A phenylalanine near the end of the target chain offers a binder two things at once: an aromatic ring to lean on and a strand backbone to pair with. It belongs to a metal-dependent hydrolase from Ligilactobacillus, approached here with a 69-residue minibinder. All structures and outcomes that follow are computed predictions, and none has been checked in the laboratory.

The target sequence: MGDTEELAKKSGATIVTEMDMANDYAQKGFKVEGPNYGGTVHFDWGDVKIIPAWHTTANVPLGMATGLALTIEGKLIYIAGDTGLFSDMKLVGRKQQIDLAFLPIGDYYTMGPDDAAYAALLIDAKKVIPYHFNTFPPIKQDVNDFWKDVPENMKFTAEIDRPFEL

The starting binder: MTVAEWLRSAADGPPRIRIQLRELPPIVIPDGDEEIVIMRLEITIYTPRGDVKRIYPESPPIRFPRPHQ

Predicted complex (target, then binder):
């Protein structure tokens, strides 16, 4: 993270996160946009909306965890972040169907495979990518426990370092 | 197809994006008889106009007993 922060300062890149984290970054000299939950930053290339995530943060006094709804080139991408299942996830795609969603399936700290498959149906994304499931024993999952409950048309297998088109 | 070739070909067509996932090395912080591990994922999005956007999804720290205690 230190190298990323140094490059952001040098390049003038904007960090987009929720208001309390953005204020912390601004005090460190970064260029920031810090909308609160449900707020949207409008760029000339697209929009970034801060979505709630049902999870604690790494820094407890600085608010709740976040997901993101990104609009770019007419595509809507929902990155749920580390979250439990919650019914208001369905609101992300209310104006435009989600083209791609990243859903955690690791269980224990986030949704497990069963809850995440229900989340996929709830949000009605065109495609879903599961993540955070094979790194450590508490979150190790058989990805097929997720896939078995996801409609075939939503399934998408993305591989690390293999770019894909949307 | 390379990113450079894709950027040239995609700029005149319908709206498309190219997405790449990269797993970054975890951040490991020793903390007494435990260690704190933060897994990192980088999502890179390329637009036909040559924009590059990087997203780092939140990954809360996970505590483990230190492996060489």
């Amino acid at each position: 993270m230190g190298d990323t922060e140094e490059l952001a300062k040098k390049s003038g890149a904007t960090i987009v996160t929720e208001m309390d984290m953005a204020n912390d970054y601004a005090q460190k000299g970064f260029k920031v946009e810090g909308p609160n939950y449900g707020g949207t930053v409008h760029f000339d290339w697209g929009d970034v909306k801060i979505i709630p995530a049902w999870h604690t943060t790494a820094n407890v006094p600085l608010g709740m965890a976040t997901g993101l709804a990104l609009t770019i080139e007419g595509k809507l991408i929902y990155i749920a972040g580390d979250t439990g299942l919650f019914s208001d996830m369905k609101l992300v795609g209310r104006k435009q169907q989600i083209d791609l969603a990243f859903l955690p399936i690791g269980d224990y700290y986030t949704m497990g495979p069963d809850d995440a498959a229900y989340a996929a149906l709830l949000i009605d994304a065109k495609k879903v990518i599961p993540y955070h499931f094979n790194t450590f024993p508490p979150i190790k999952q058989d990805v097929n426990d997720f896939w078995k409950d996801v409609p075939e048309n939503m399934k998408f297998t993305a591989e690390i370092d293999r770019p894909f088109e949307l | 197809m390379t990113v450079a070739e894709w950027l040239r070909s995609a700029a005149d067509g319908p709206p498309r994006i190219r997405i790449q996932l990269r797993e970054l090395p975890p951040i490991v912080i020793p903390d007494g008889d435990e260690e704190i591990v933060i897994m990192r994922l980088e999502i890179t999005i390329y637009t036909p106009r040559g924009d590059v956007k990087r997203i780092y999804p939140e990954s809360p720290p996970i505590r483990f007993p230190r492996p060489h205690q």

At the start, the binder's first strand lies along the target's C-terminal segment, with binder Ile17, Ile19 and Leu21 forming backbone hydrogen bonds to target Leu166, Phe164 and Asp161, respectively. Later strands cover the target's hydrophobic Ile79 and Phe102 and reach its loop around Phe136. Mutations are always in the binder, and each trial is made on, and compared with, the best variant so far, called the working design.

What happens with R18K in the first strand and E58I in the fifth? Predicted affinity stays about level, and neither is kept. Binder Arg18 rests on target Pro163, whereas lysine only grazes the neighbouring Phe164 and Glu165. Isoleucine at 58 gives up the glutamate's hydrogen bond to the backbone of target Thr66 and finds target Met21, possibly an even trade.

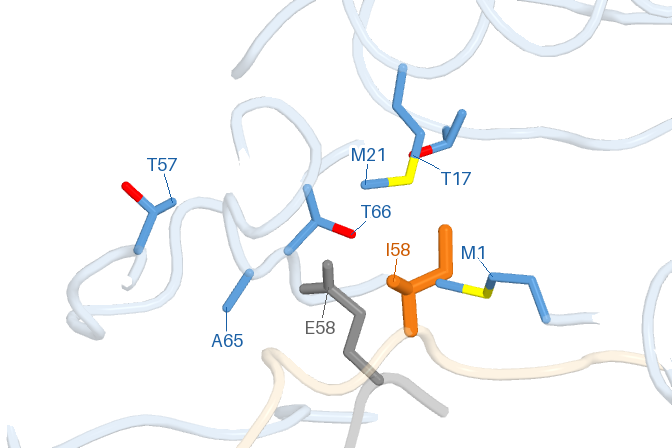
E58I near target Met21, Ala65 and Thr66, with the old side chain gray, the new one orange and target residues blue. These views use one predicted model apiece and draw its polar contacts as dashes; a bond that most other predictions lack is treated as absent in the text.

Does S59Y, in a binder loop, make a difference? It ranks about the same, so serine stays. The small side chain only brushes target Asp82 and His132, while tyrosine lies against target Asp82, Tyr131 and Phe133. Covering more surface does not by itself guarantee a better design.

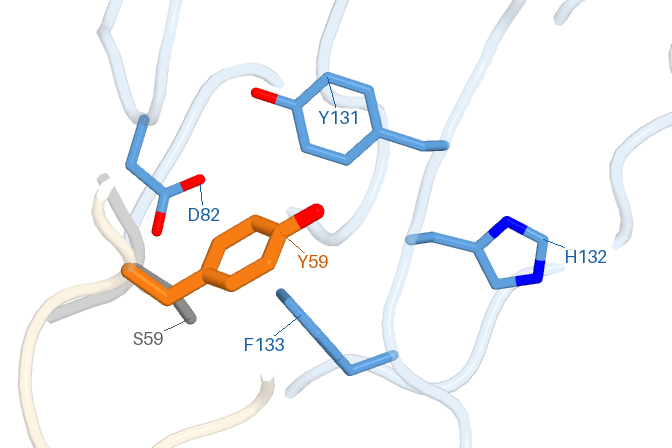
S59Y beside target Asp82, Tyr131, His132 and Phe133.

How does the first strand take R16Y with Q20N? The modelled interface is about as good as before, and the working design stands. Tyrosine stays against target Glu165 but cannot form arginine's salt bridge. Asparagine adds hydrogen bonds to target Asp161 and the backbone of target Arg162. The gain and loss may cancel, or both may be minor.

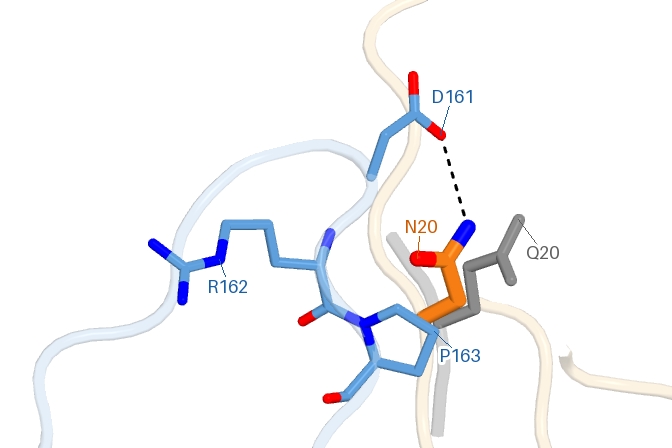
Q20N with target Asp161, Arg162 and Pro163.

What about R18L alone, on the same strand? This variant is predicted to bind better and becomes the working design. Where arginine meets only target Pro163, leucine spreads across Pro163, Phe164 and Glu165. A branched hydrophobic side chain probably suits the proline ring and nearby carbon atoms better than a flexible, charged one, which also fits lysine's faint contact here.

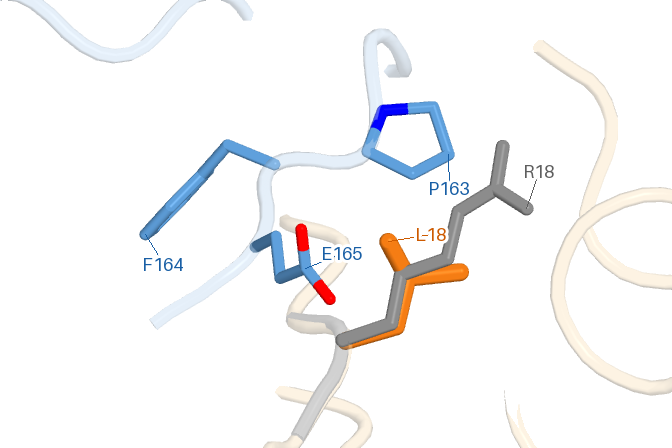
R18L against target Pro163, Phe164 and Glu165.

What does I45Y do in the fourth strand? Predicted affinity decreases sharply, and isoleucine is retained. Binder Ile45 sits against target Ile72, but with tyrosine the binder has no reliable placement, so there are no new contacts to interpret. One plausible reading is that a large ring with a polar tip cannot fit this hydrophobic spot.

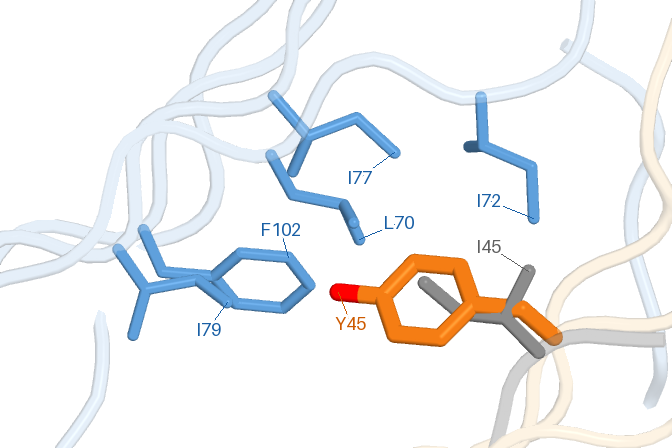
The site of I45Y, with target Leu70, Ile72, Ile77, Ile79 and Phe102.

How do L41G in the fourth strand and P60A in a loop fare together? The pair underperforms in silico and is dropped. Position 41 only skims target Tyr131 either way. Alanine at 60 replaces proline's packing against target Asp82 and Tyr109 with a backbone hydrogen bond to Asp82, and binder Ser59 loses its hydrogen bonds to the target. Both mutations free the backbone, which may loosen the fold.

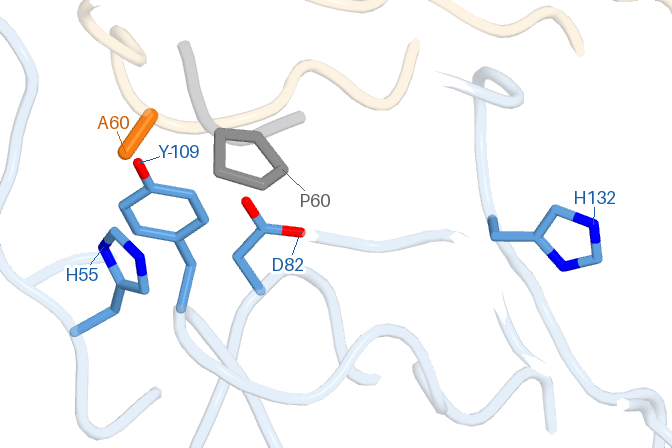
P60A among target His55, Asp82, Tyr109 and His132.

What follows from two new charges, P57D in the fifth strand and F64R in the sixth? The modelled interface improves, and both are carried forward. Binder Pro57 touches target Ile79, whereas aspartate hydrogen-bonds to target Tyr131 and His132, natural partners for a carboxylate. Arginine at 64 keeps the contact with target Phe136 but not Pro137. The new hydrogen bonds are a tempting explanation, although this trial cannot separate the mutations.

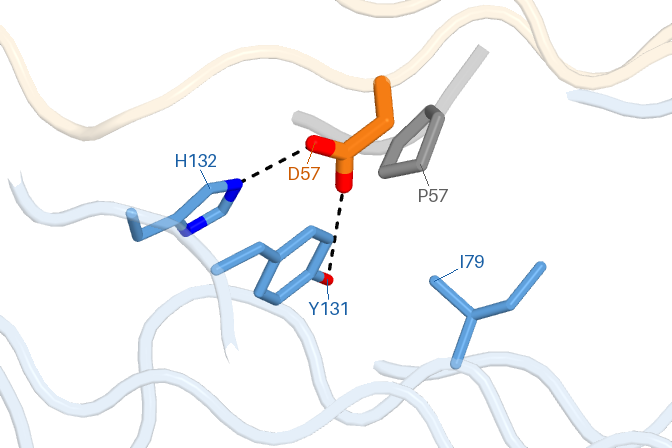
P57D with target Ile79, Tyr131 and His132.

Does I17V, one carbon fewer in the first strand, matter? Predicted binding is essentially unchanged, and isoleucine remains. Valine no longer reaches target Lys75, yet it still meets target Glu73 and Leu166 and preserves the backbone hydrogen bond to Leu166. Those shared contacts seem sufficient at this position.

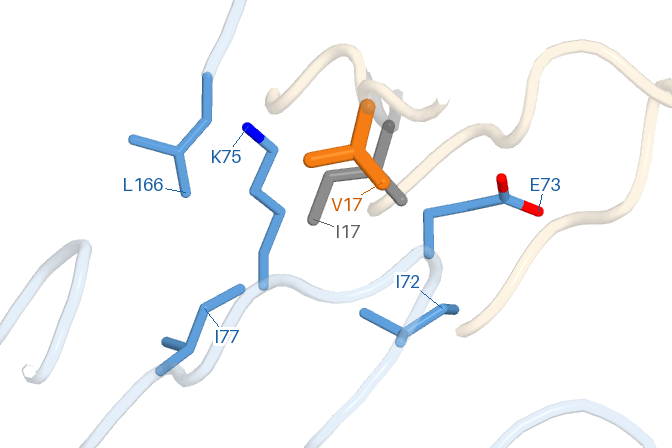
I17V near target Glu73, Lys75 and Leu166.

What comes of Y56L in the fifth strand with R63F and R64M in the sixth? The combination ranks far worse and is set aside. Position 56 moves from target Thr4 to target Ile79 and Tyr131 as the binder changes its seating. Positions 63 and 64 lose their hold, respectively a backbone hydrogen bond to target Tyr109 and contact with target Phe136. Their new hydrophobic side chains find no lasting partner.

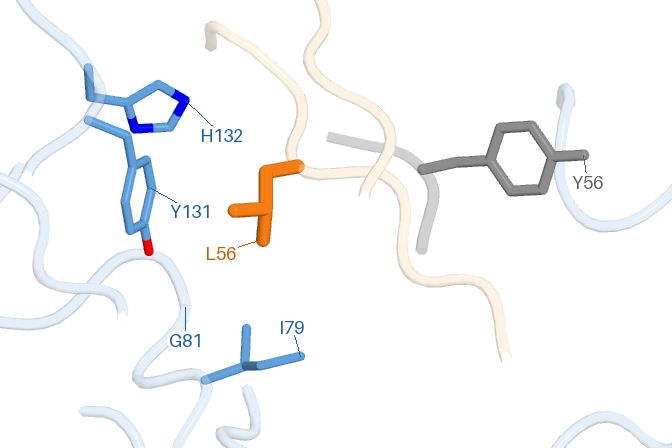
Y56L near target Ile79, Tyr131 and His132, with the old binder laid onto the new pose.

And I17D, I55F and R64F, spread over three strands? The modelled interface deteriorates severely, leaving no dependable binding arrangement, and none is kept. In the working design, binder Ile17 lies against target Glu73, Lys75 and Leu166, and binder Ile55 against target Ile79. Aspartate might be repelled by that glutamate, and the ring at 55 might crowd its site. Phenylalanine at 64 is less suspect, since earlier designs accommodate it against target Phe136.

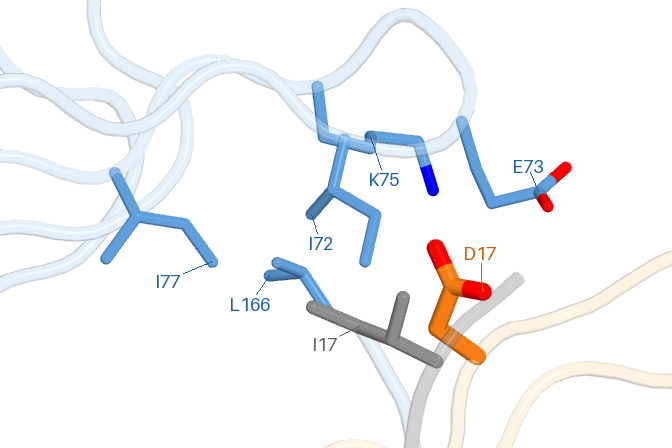
The site of I17D, with target Ile72, Glu73, Lys75 and Leu166.

How does I19W in the first strand combine with I55L in the fifth? The variant is predicted to bind worse, so both isoleucines stay. Tryptophan retains the backbone bond to target Phe164 and reaches target Ile77, Leu100 and Phe102, but leaves Leu166. Leucine at 55 barely reaches target Ile79, where isoleucine sits firmly. Excess bulk at one site or looser packing at the other could be responsible.

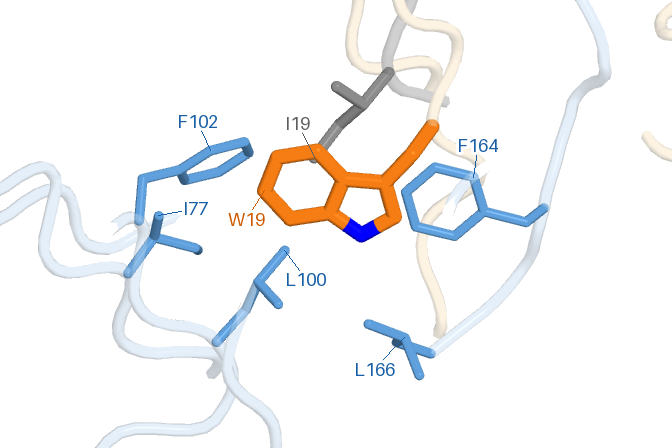
I19W among target Ile77, Leu100, Phe102, Phe164 and Leu166.

What is the effect of K53I in the fifth strand? The ranking hardly moves, and the working design is unchanged. Lysine touches target Trp45 and Ile72, and isoleucine only Trp45. Either can lay carbon atoms against the tryptophan ring, so the positive charge appears dispensable.

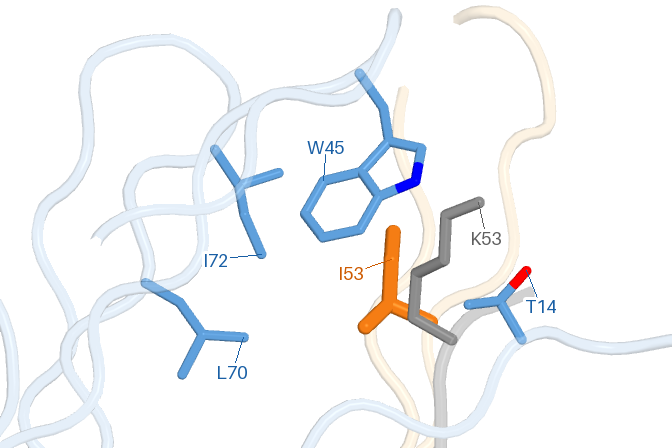
K53I with target Thr14, Trp45, Leu70 and Ile72.

Where do V52R and E58L in the fifth strand lead, together with R64I in the sixth? Predicted affinity decreases, and the set is discarded. Position 52 has no stable target contact before or after. Leucine at 58 meets target Met1 in place of glutamate's faint approach to target Asp82 and His132, and position 64 stays on target Phe136. Binder Met39 also slips off target His132 and Asn134, but the contacts identify no single cause.

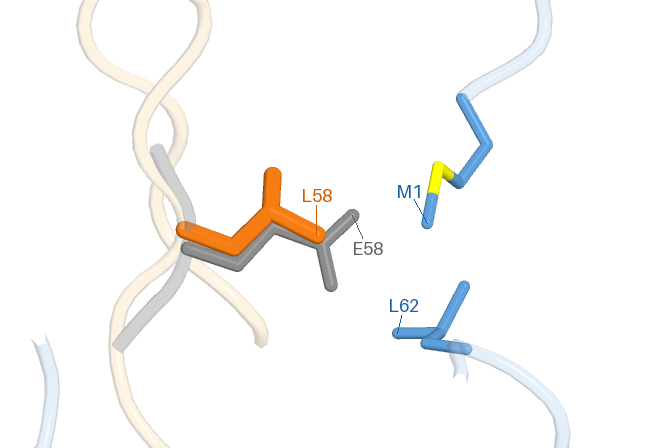
E58L near target Met1 and Leu62.

What if L21V and E23R in the first strand accompany R63A in the sixth? This variant underperforms badly in silico and is not adopted. Valine keeps target Phe102 and the backbone bond to target Asp161, but exchanges Phe164 for Ile160. Arginine at 23 only brushes that isoleucine, on which glutamate had rested. Position 63 loses its backbone bond to target Tyr109, and the whole binder shifts, so the damage may be distributed.

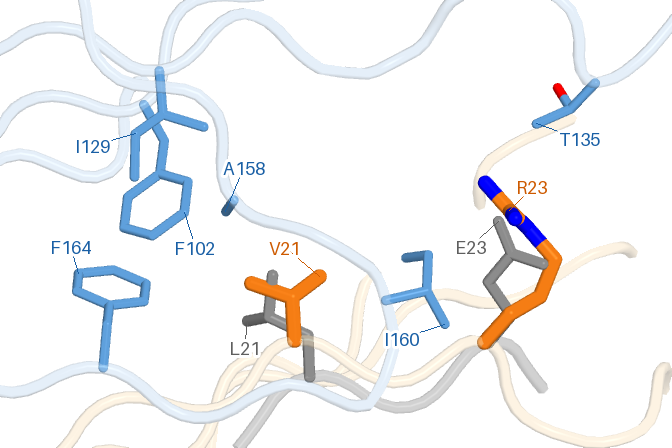
L21V and E23R near target Phe102, Thr135, Ile160 and Phe164.

How does a binder loop respond to M39P alone? The design is predicted to bind far worse, and the mutation is not taken up in this trial. Methionine nestles against target His132, Asn134 and Ile139, while proline makes no lasting contact. The binder moves, and its Asp57 loses the hydrogen bond to target His132. In this sequence, proline's short reach or stiff backbone seems to disturb the surrounding interface.

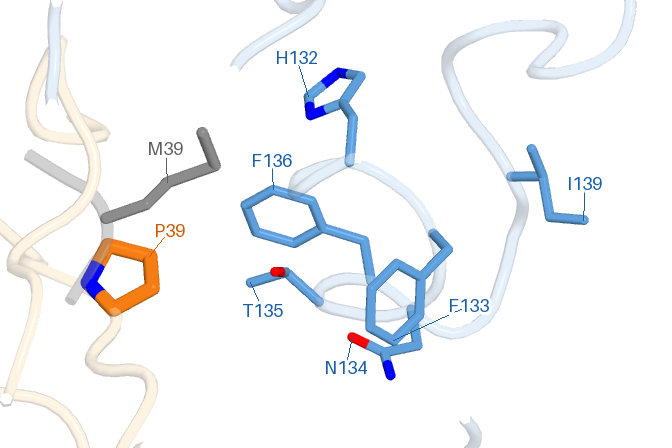
M39P beside the target loop containing His132, Asn134, Phe136 and Ile139.

What do I19L and Q20M in the first strand bring, along with the loop mutation P60K? They rank worse and are left behind. Positions 19 and 20 keep their target partners. Lysine at 60 stays on target Tyr109 and adds target His55, but replaces packing against target Asp82 and Thr110 with a backbone bond to Asp82. Binder Met39 loses its former contacts too. As with P60A, losing proline's rigidity is a possible but unisolated cause.

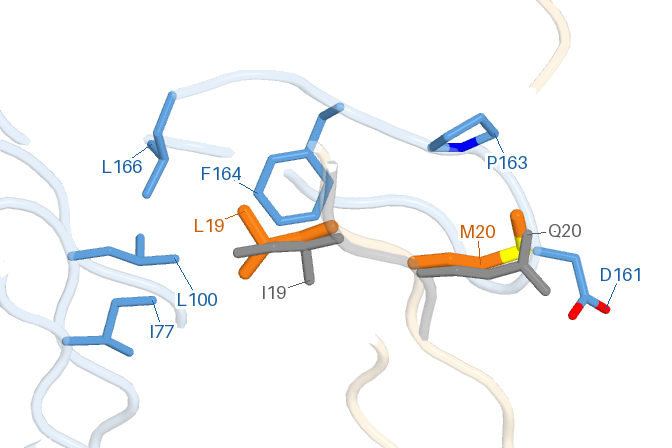
I19L and Q20M with target Asp161, Pro163, Phe164 and Leu166.

What happens when M39P and K53I are joined by Y56S in the fifth strand? The trio outperforms the working design in silico and replaces it. Proline at 39 just grazes target Asn134, isoleucine at 53 holds target Trp45, and serine at 56 trades tyrosine's contact with target Thr4 for light touches on Met21 and Tyr25. Elsewhere, binder Pro15, Asp51 and Asp57 settle against target Glu73, Trp45 and His132, respectively.

Alone, M39P is strongly unfavorable and K53I neutral, so context matters. Removing the bulky tyrosine may let the binder settle in a way that accommodates proline, but Y56S is not tested separately and the gain belongs to the combination.

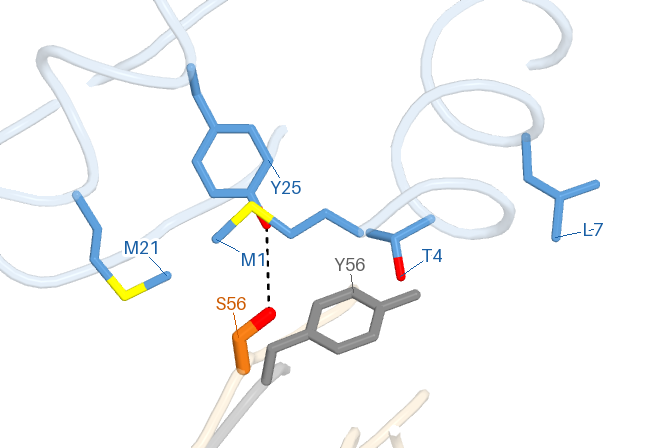
Y56S near target Thr4, Leu7, Met21 and Tyr25.

How do E34F in the third strand, S59D in a loop and I62H in the sixth strand perform? The modelled interface deteriorates, and none is retained. Position 34 has no steady partner either way, and aspartate at 59 gains a hydrogen bond to target His132. However, binder Ile62 spans target Asn134, Phe136 and Ile139, while histidine keeps only Phe136. The binder also shifts, and its Glu58 loses a backbone bond to target His132. These losses may outweigh the new bond.

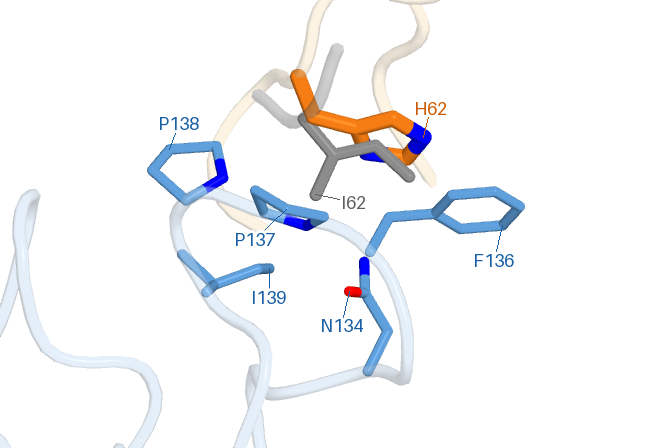
I62H against target Asn134, Phe136, Pro137, Pro138 and Ile139.

What does the loop mutation P39V change? Predicted affinity decreases, so proline stays. Both residues only skim target Asn134, with valine also brushing Phe136, which explains little. Farther away, binder Asp57, Glu58 and Pro60 each lose an interaction with target His132. In this background, proline may help shape the binder so that those residues can engage.

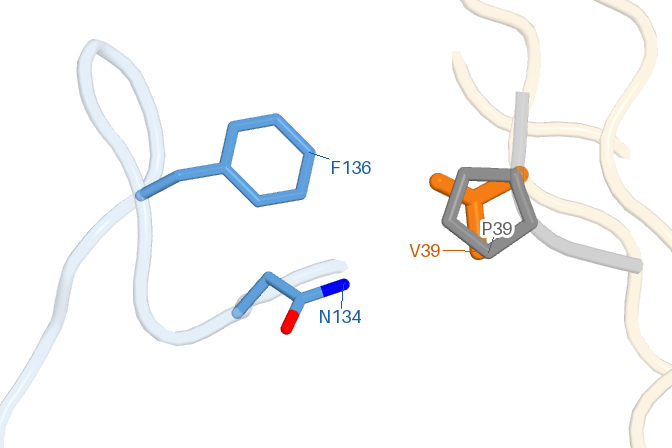
P39V near target Asn134 and Phe136.

The best design overall carries R18L, M39P, K53I, Y56S, P57D and F64R. It ranks far better than the start, and its interface is predicted with confidence.

Its sequence: MTVAEWLRSAADGPPRILIQLRELPPIVIPDGDEEIVIPRLEITIYTPRGDVIRISDESPPIRRPRPHQ

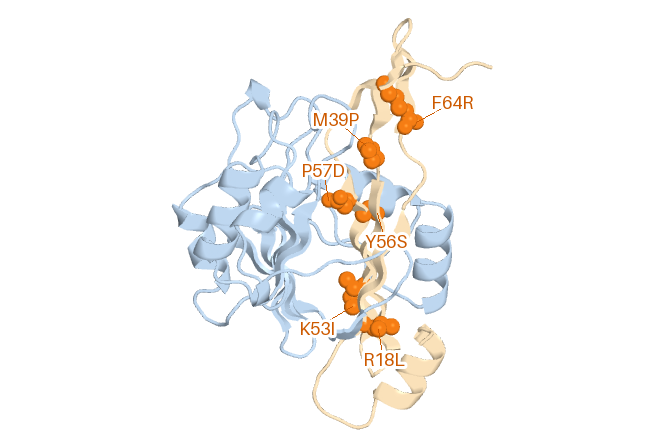
The final complex, with the target pale blue, the binder pale orange and side chains that differ from the start as orange spheres.

For this target, the predictions favor a binder strand paired with the backbone of target Asp161, Phe164 and Leu166, carrying medium-sized aliphatic side chains at binder positions 17, 18, 19 and 21. Leucine at 18 has the clearest individual support, and valine is tolerated at 17. Alongside that strand, they favor isoleucines at binder positions 43, 45 and 55 to cover target Phe102, Ile72 and Ile79, while either lysine or isoleucine at 53 serves against target Trp45.

Around target His132, the favored arrangement mixes polar and hydrophobic chemistry: a hydrogen-bond acceptor at binder position 57, proline at 60, and isoleucine at 62 against target Phe136 and Ile139. Binder Arg63 adds a backbone bond and Arg64 a further contact with that loop. Most of these preferences rest on mutations made in groups.

The predictions argue against tyrosine at binder position 45 and, less directly, against charge at 17, large rings at 19 or 55, and replacing Pro60. Proline at 39 is favored only in the company of Ile53 and Ser56, so those three binder residues are best carried together.